Researcher: The target is outer membrane protein OmpA from Alkalimonas: MITFGRVALSVACAVALSGCAANMQSSANSTEQNTSSVYAQSPGSVLTEHLNGVQQISLQELSSEQLKITFPGVTSFEFAARDITAEQKQALKTLSTALHQIDFQALEVLGHTDNRGNYDYNLQLSRERAKAVTEYLLSLGFQSDKLGYHGKGPDEPIADNNSAAGQAQNRRIEILVYL

The starting nanobody, numbered sequentially along its chain, is: EVQLVESGGGLVQPGGSLRLSCAASGRTFSDYALAWFRQAPGQEREFVAGISWDGSKTLYADSVRGRFTNSRDNSKNTLYLQMNSLRAEDTAVYYCAAGYNLIYIKNYKKFPGLYWGQGTLVTVSS

This is the structural model for those sequences.
């Protein structure tokens, strides 16, 4: 069930791999090392440890109550644009295992596109992609009262839409974890 | 984004029935969990009933369970609250709310950012 792949965990994430909780990869995760056994592992540290080695997934701590996990679009969806790939299913199973080991309140799945093509089409595509991920999470046993999804279309880019590399980064799924 | 407008409030006798509607505008009504809240004078707004985005799960406050029925019709972008066996303590302004999921809605004080309607008054009086 649990599948390992090679995904750069980059928060802030330009630095990529975050198997190490001691340093700057864990900074979004409140980087205080576990300097004593009294200190329980944070939800972000638990997720980082389980997601280490899953390729192309990144984790970012947005606040003490909110984490963001980013999945690249290129490996997430099949030719028909709405069906998630076997690789994405494996990544979501790994995330599911990690989430069962922390306390969290809810998940929100956000779909994003680059800025090419028709705006309304991109909104609909991103919505349907977010919905497909959400339906898969339901199939893994998550309850619909803890899940939500939205399409953001091209409205929240994280990279330059004037380059192919930036466009690829903008085509993505984000999952917000509410703690 | 979604805008919500409640209707159907009014004066009703104890034991009577009333049906509230919440009309939504926006392209993604079916993406939201939806809920009814109410606020009596001098009281905090309280959760009444909620329904998940896919309609598969409903939650009710204990005070209304068995008397109120929450439902949604995504083809009409409308949330309903059927209120039966009304009591004086049901008197309140009733608000429709939309959010990412039911847990988010029930924790609205901790997780702000719900969409709210402007409310419709229900008065239960003999």
């Amino acid at each position: 069930m649990i599948t390992f792949g090679r995904v750069a965990l980059s928060v802030a994430c330009a630095v990529a791999l975050s198997g190490c909780a001691a340093n700057m990869q864990s900074s979004a995760n409140s980087t205080e090392q576990n300097t004593s056994s009294v200190y329980a592992q944070s939800p972000g540290s638990v997720l980082t440890e389980h997601l280490n080695g899953v390729q192309q997934i990144s984790l970012q701590e947005l606040s003490s109550e909110q984490l963001k996990i980013t999945f690249p679009g290129v490996t997430s969806f099949e030719f028909a644009a709405r069906d998630i790939t076997a690789e994405q299913k494996q990544a979501l199973k790994t995330l599911s295992t990690a989430l069962h080991q922390i306390d969290f309140q809810a998940l929100e799945v956000l779909g994003h596109t680059d800025n090419r093509g028709n705006y309304d089409y991109n909104l609909q595509l991103s919505r349907e992609r977010a919905k497909a991920v959400t339906e898969y999470l339901l199939s893994l046993g998550f309850q619909s009262d803890k899940l939500g999804y939205h399409g953001k279309g091209p409205d929240e880019p994280i990279a330059d839409n004037n380059s192919a590399a930036g466009q690829a980064q903008n085509r993505r799924i984000e999952i917000l974890v509410y703690l | 984004e979604v805008q919500l407008v409640e209707s159907g409030g009014g004066l009703v006798q104890p034991g009577g029935s009333l049906r509230l509607s919440c009309a939504a505008s926006g392209r993604t009504f079916s993406d939201y969990a939806l809920a009814w809240f109410r606020q009596a004078p001098g009281q905090e707004r309280e959760f009444v009933a909620g329904i998940s985005w896919d309609g598969s799960k409903t939650l009710y406050a204990d005070s209304v369970r068995g008397r109120f029925t929450n439902s949604r019709d995504n083809s009409k972008n409308t949330l309903y609250l059927q209120m039966n066996s009304l009591r004086a303590e049901d008197t309140a302004v009733y608000y429709c709310a939309a959010g990412y999921n039911l847990i988010y809605i029930k924790n609205y004080k901790k997780f702000p950012g719900l969409y709210w309607g402007q409310g419709t008054l229900v008065t239960v009086s003999s």

Modeller: Every structure and binding outcome here is a computed prediction, not a measurement.

Researcher: Would you expect Asn107Arg, in CDR3, to loosen the binder's hold on the target?

Modeller: Yes, the predicted hold loosens. The asparagine only grazes the target's Gln105, and with arginine the complex has no reliable modelled arrangement. So faint a contact does not explain the loss. The starting design remains the current lead.

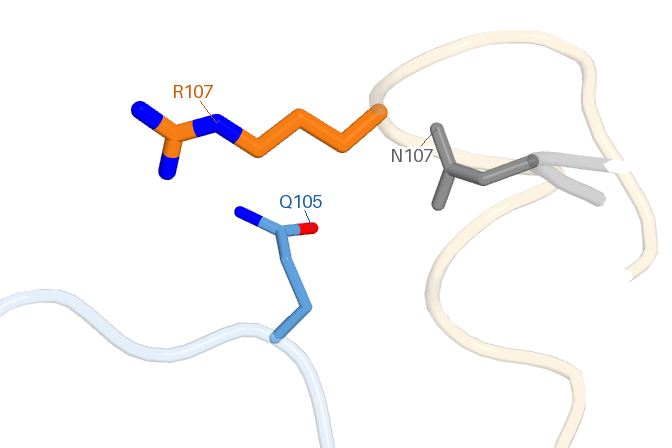
Asn107Arg laid onto the earlier design's pose near target Gln105, with the old side chain gray, the new one orange and the target's residues blue. Here and below, any dashes link polar atoms that lie close in one sampled model; the description keeps to bonds found in a majority of the models.

Researcher: Does Asp54Ser, in CDR2, tighten or loosen the modelled complex?

Modeller: It loosens the modelled complex. Aspartate hydrogen-bonds to Ser144 in a target loop, whereas the mutant cannot be placed with confidence. Serine is shorter and uncharged, so it may be a poorer partner for that hydroxyl. Aspartate stays.

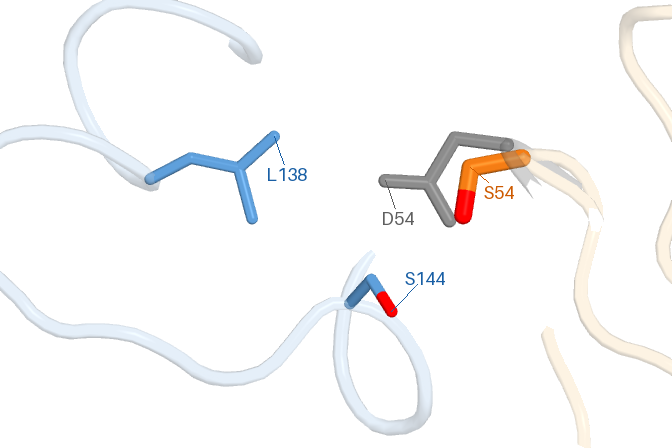
Asp54Ser, with target residues Leu138 and Ser144.

Researcher: Where does the CDR2 mutant Lys57Arg stand relative to the current lead?

Modeller: Ahead in predicted binding. Lysine rests against the target's Asp145. Arginine keeps that contact, makes a salt bridge with the same aspartate and hydrogen-bonds to the target's Gln143. Its broad guanidinium group can serve several partners, and fuller engagement of this loop probably helps. This mutant becomes the current lead.

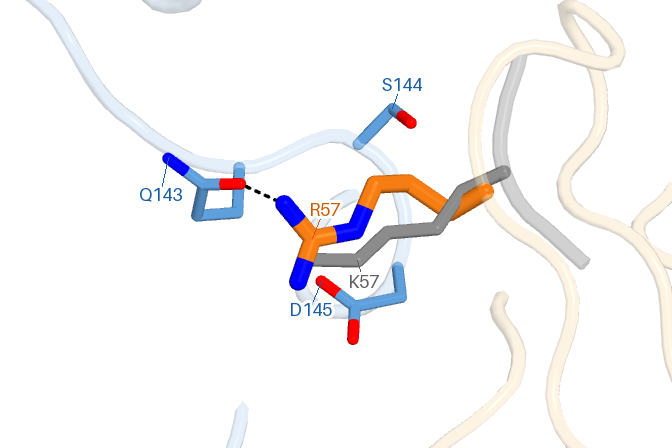
Lys57Arg beside the target's Gln143, Ser144 and Asp145.

Researcher: Is the effect of Asp31Glu, in CDR1, on affinity positive, negative or null?

Modeller: Negative, by prediction. Aspartate lies against the target's Arg127 and Tyr149, forming a salt bridge with the former and a hydrogen bond with the latter. The glutamate mutant has no dependable pose. Since the charge is unchanged, the extra length may misplace the carboxylate. The mutation is dropped.

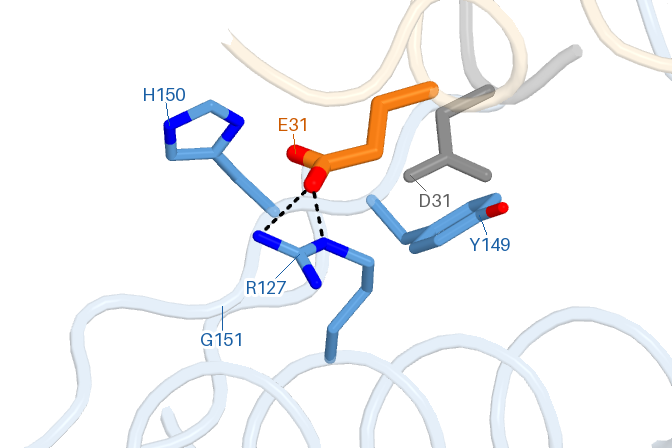
Asp31Glu, with target residues Arg127, Tyr149 and His150.

Researcher: Is Trp53Arg, in CDR2, likely to make the binder stickier?

Modeller: No, it is predicted to be far less sticky. Tryptophan covers Thr134 and Leu138 on a target helix and Tyr149 on a strand, and hydrogen-bonds to the target backbone at Ser144 and Leu147. With arginine, the binder's placement is uncertain. A flexible, charged chain presumably cannot replace a broad ring on this largely nonpolar patch, so tryptophan stays.

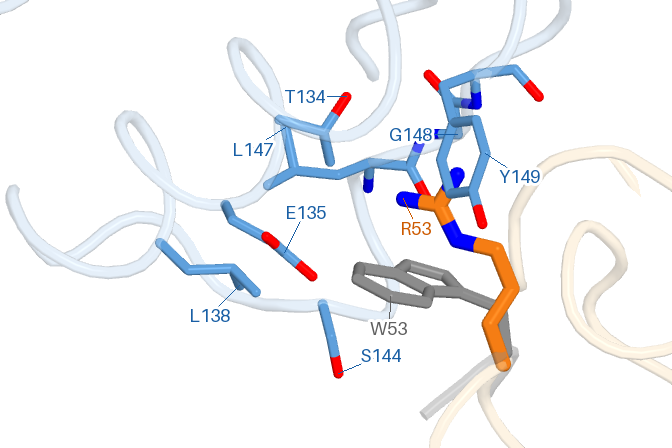
Trp53Arg laid onto the earlier design's pose, with target Thr134, Leu138, Ser144, Leu147 and Tyr149.

Researcher: Would swapping the current lead for its Tyr104Phe mutant, in CDR3, improve binding?

Modeller: Yes, it is a predicted improvement. Tyrosine leans on the target's Tyr178, while phenylalanine contacts both that residue and the target's Ala106. Removing the hydroxyl may let the ring settle better against these strand residues. The current lead now carries Lys57Arg+Tyr104Phe.

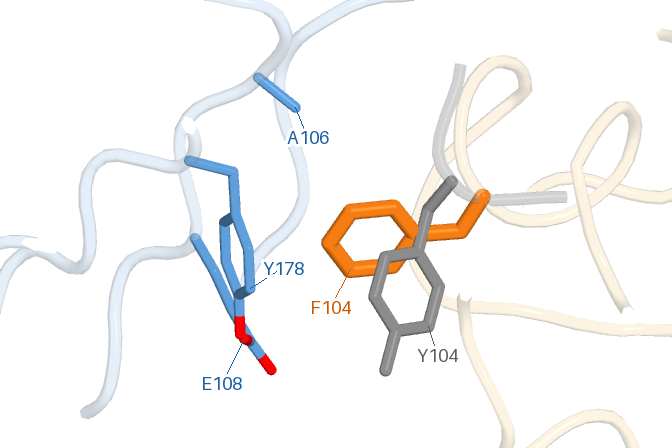
Tyr104Phe near the target's Ala106, Glu108 and Tyr178.

Researcher: Would you expect Arg57Ser to loosen the hold?

Modeller: Yes, the computed hold loosens. In the current lead, this CDR2 arginine sits against the target's Asp145 and forms a salt bridge with it. Serine only brushes the target's Ser144 and Asp145, probably lacking the reach and charge to engage them well. Arginine is kept.

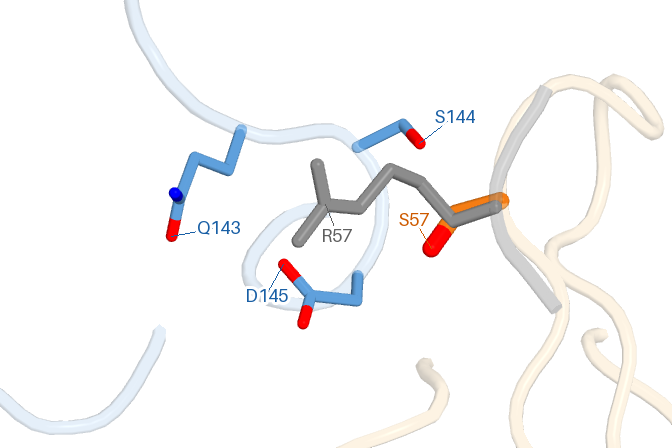
Arg57Ser, with target residues Gln143, Ser144 and Asp145.

Researcher: In the model, does Arg27Tyr, in CDR1, tighten or loosen the complex?

Modeller: Neither; modelled binding is about the same. Arginine forms a salt bridge with Asp120 on a target helix, and tyrosine gives that up for a glancing contact with the target's Gln124. The bridge apparently adds little, as is common when charges are also well solvated by water. The current lead stands.

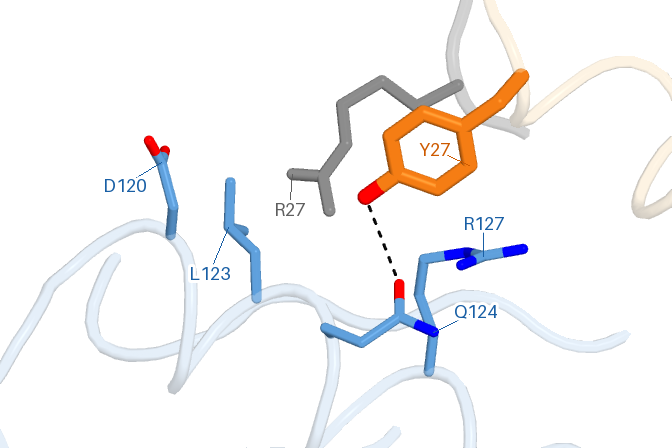
Arg27Tyr near the target's Asp120, Leu123, Gln124 and Arg127.

Researcher: Where does Asn101Arg, in CDR3, stand against the current lead?

Modeller: Far behind in predicted binding. Asparagine nestles against the target's Lys146 and Leu147, and no trustworthy pose emerges with arginine. A long, positive side chain may be hard to accommodate there, particularly beside a lysine. The mutation is not carried forward.

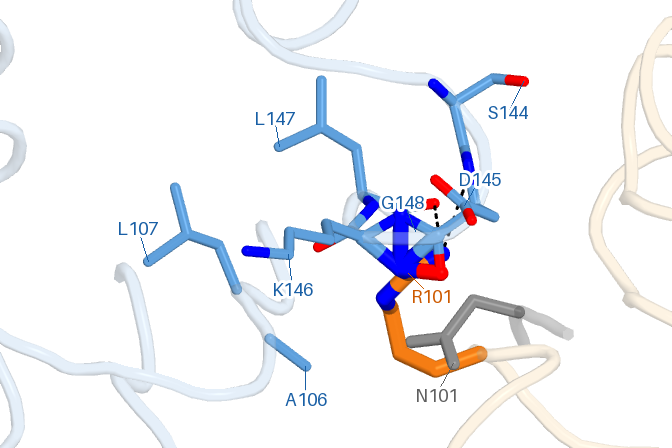
Asn101Arg, with target residues including Ala106, Lys146, Leu147 and Gly148.

Researcher: Is the effect of Leu102Tyr, next along CDR3, positive, negative or null?

Modeller: Strongly negative for predicted affinity. Leucine contacts the target's Asp145, and their backbones share a hydrogen bond. Tyrosine keeps the contact but loses the bond. Elsewhere, binder Asp54 loses its hydrogen bond to target Ser144, while binder Thr28 comes against target Arg127. This suggests that the bulkier ring shifts how the binder sits on the loop. Leucine stays.

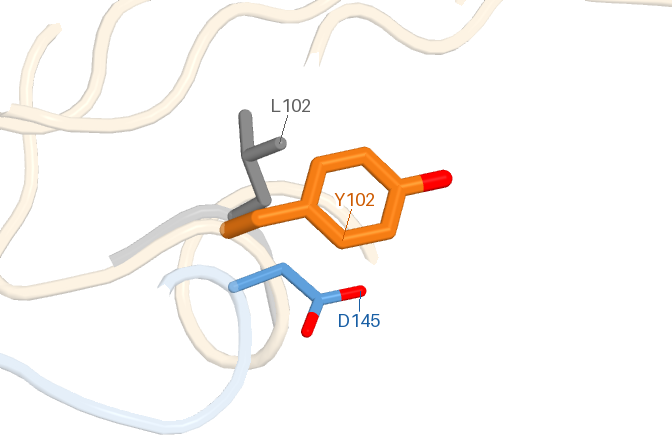
Leu102Tyr beside the target's Asp145.

Researcher: Is Ser56Lys, in CDR2, likely to make the binder stickier?

Modeller: No, expected binding is about unchanged. Serine hydrogen-bonds to the target's Ser144, which lysine merely skims, and the salt bridge from binder Arg27 to target Asp120 also disappears. Neither interaction seems essential, but the mutation offers no gain and is left out.

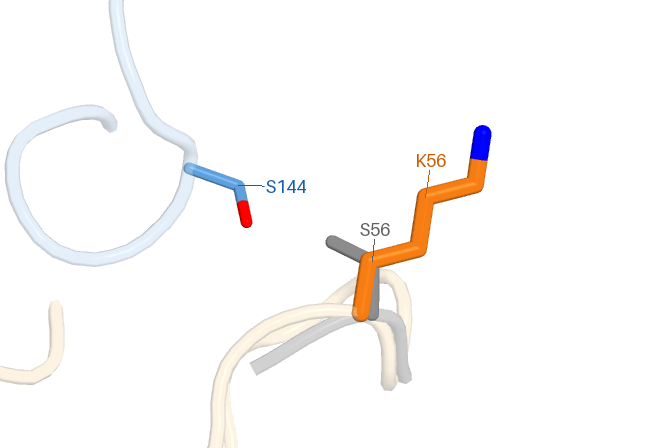
Ser56Lys beside the target's Ser144.

Researcher: Would replacing the current lead with its Asn101Leu mutant improve binding?

Modeller: Yes, predicted binding improves. Leucine keeps the asparagine's contacts with the target's Lys146 and Leu147 and also reaches Ala106, Gly148 and Tyr178 on the target's strands. There are costs elsewhere in CDR3: binder Tyr100 leaves target Glu108, binder Phe111 leaves target Tyr178, and binder Leu102 loses its backbone hydrogen bond to target Asp145. The wider packing apparently outweighs them. Given how arginine fares here, the site seems to suit a medium-sized, nonpolar side chain. The current lead becomes Lys57Arg+Asn101Leu+Tyr104Phe.

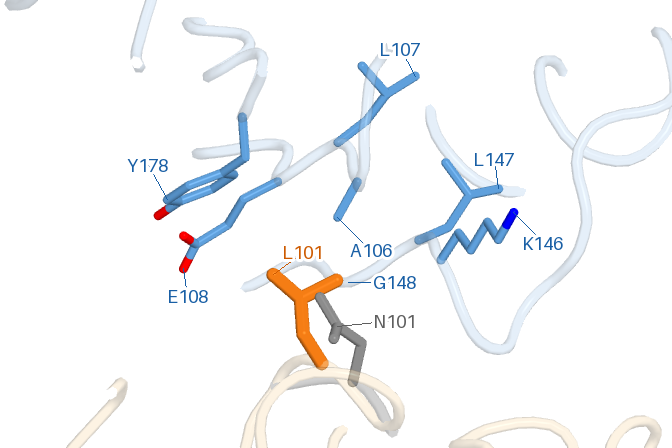
Asn101Leu among the target's Ala106, Lys146, Leu147, Gly148 and Tyr178.

Researcher: Would you expect Arg57Lys, restoring the original CDR2 residue, to loosen the hold?

Modeller: No, the predicted hold is about the same. Arginine here hydrogen-bonds to the target's Gln143, lies against its Ser144 and Asp145, and forms a salt bridge with that aspartate. Lysine lacks the bridge but touches Gln143 and Asp145 and keeps the hydrogen bond. The bridge from binder Arg27 to target Asp120 also goes.

Lysine makes no bond to Gln143 in the starting design, which may explain why it matches arginine only in this setting. A residue's value can depend on the mutations around it. The current lead keeps arginine.

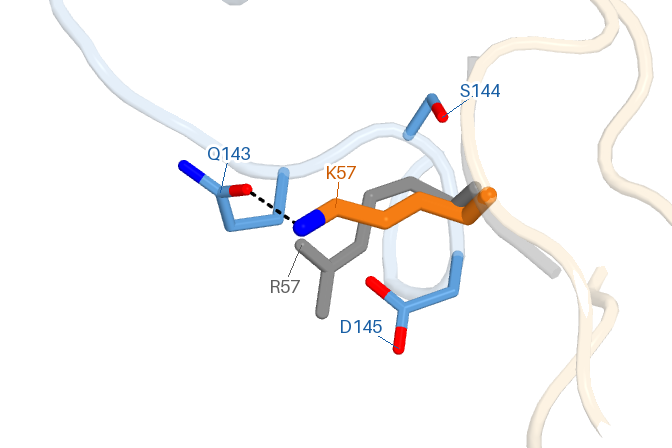
Arg57Lys, with target residues Gln143, Ser144 and Asp145.

Researcher: Does Arg57Pro tighten or loosen the modelled complex?

Modeller: It loosens it in the model. Proline makes no lasting contact with the target, so the arginine's interactions with target Gln143, Ser144 and Asp145 all vanish. As with serine, the likely problem is the absence of a long hydrogen-bond donor, and proline may also constrain the CDR2 backbone. Arginine stays.

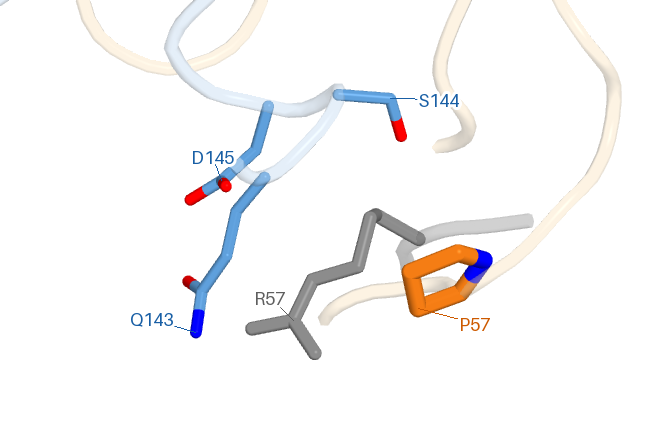
Arg57Pro near the target's Gln143, Ser144 and Asp145.

Researcher: Where does Phe104Ser, in CDR3, stand relative to the current lead?

Modeller: Behind it in computed binding. Phenylalanine presses against the target's Ala106 and Tyr178, whereas serine finds no consistent partner. Binder Phe111 regains contact with Tyr178, evidently without making up the difference. The ring's nonpolar surface appears to be what counts, and phenylalanine is retained.

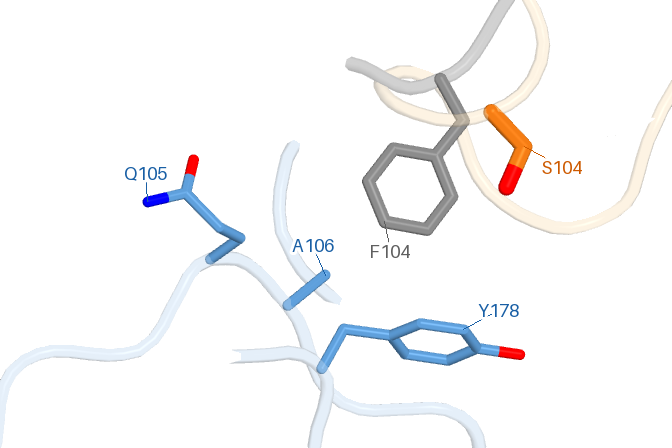
Phe104Ser, with target residues Gln105, Ala106 and Tyr178.

Researcher: Is the effect of Tyr100Trp, also in CDR3, positive, negative or null?

Modeller: Negative for predicted affinity. Tyrosine rests on the target's His150, and tryptophan extends that contact to the target's Glu108 and Tyr178. However, binder Leu101 loses its own contact with Tyr178. The larger ring may displace a better-fitting neighbour, so touching more of the target need not help. Tyrosine stays.

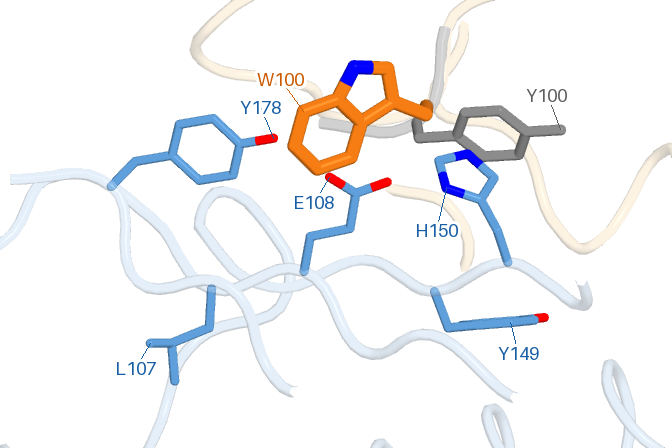
Tyr100Trp near the target's Glu108, His150 and Tyr178.

Researcher: Is Trp53Arg likely to make the current lead stickier, now that CDR3 has changed?

Modeller: No, it is again predicted to be far less sticky. The CDR2 tryptophan still covers the target's Thr134, Leu138 and Tyr149 and hydrogen-bonds to the target backbone at Leu147. The arginine mutant again lacks a reliable pose, suggesting that the CDR3 mutations cannot compensate for losing this ring. The current lead is unchanged.

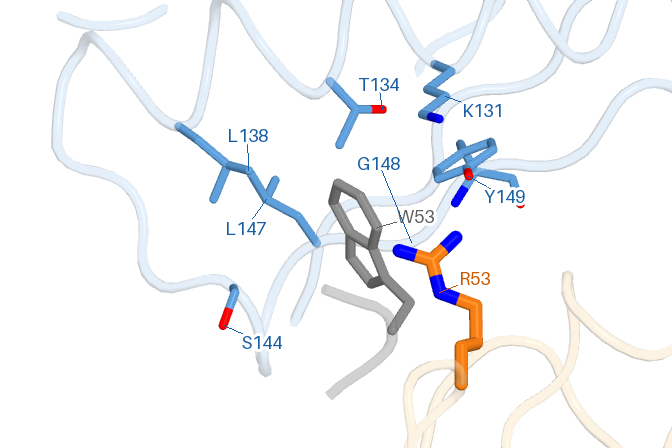
Trp53Arg, with target residues including Thr134, Leu138, Leu147 and Tyr149.

Researcher: Which design is best overall?

Modeller: Lys57Arg+Asn101Leu+Tyr104Phe. It is predicted to bind far better than the starting nanobody, and its interface is modelled with confidence. Its sequence is: EVQLVESGGGLVQPGGSLRLSCAASGRTFSDYALAWFRQAPGQEREFVAGISWDGSRTLYADSVRGRFTNSRDNSKNTLYLQMNSLRAEDTAVYYCAAGYLLIFIKNYKKFPGLYWGQGTLVTVSS

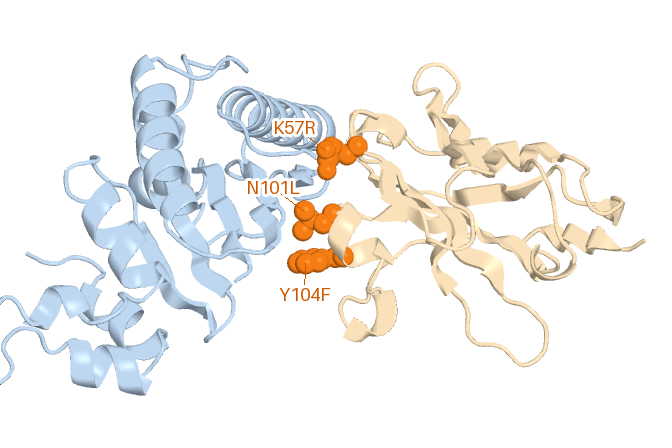
The whole final complex, with the target pale blue, the binder pale orange and the side chains of Lys57Arg+Asn101Leu+Tyr104Phe as orange spheres.

Researcher: What does this target want from a binder?

Modeller: The predictions favor well-fitted nonpolar packing supported by specific polar contacts. On the binder, that means Trp53 over the target's Thr134, Leu138 and Tyr149, with Leu101 and Phe104 against the target's Ala106 and Tyr178. Binder Tyr100 suits target His150, and binder Leu102 suits target Asp145. Binder Ile103 also shares a backbone hydrogen bond with that aspartate, though no mutant tests its importance.

For polar contacts, they favor the binder's short, acidic Asp31 facing target Arg127 and Tyr149, and its Asp54 facing target Ser144. Binder position 57 does best with a long, positive side chain reaching target Gln143 and Asp145: arginine, or equally lysine once the CDR3 mutations are present. Binder positions 27 and 56 tolerate the substitutions tried.

The predictions argue most strongly against arginine at binder positions 53 or 101 and tyrosine at 102. They also disfavor serine at 54, 57 or 104, proline at 57, glutamate at 31, tryptophan at 100 and, for reasons the contacts leave unclear, arginine at 107.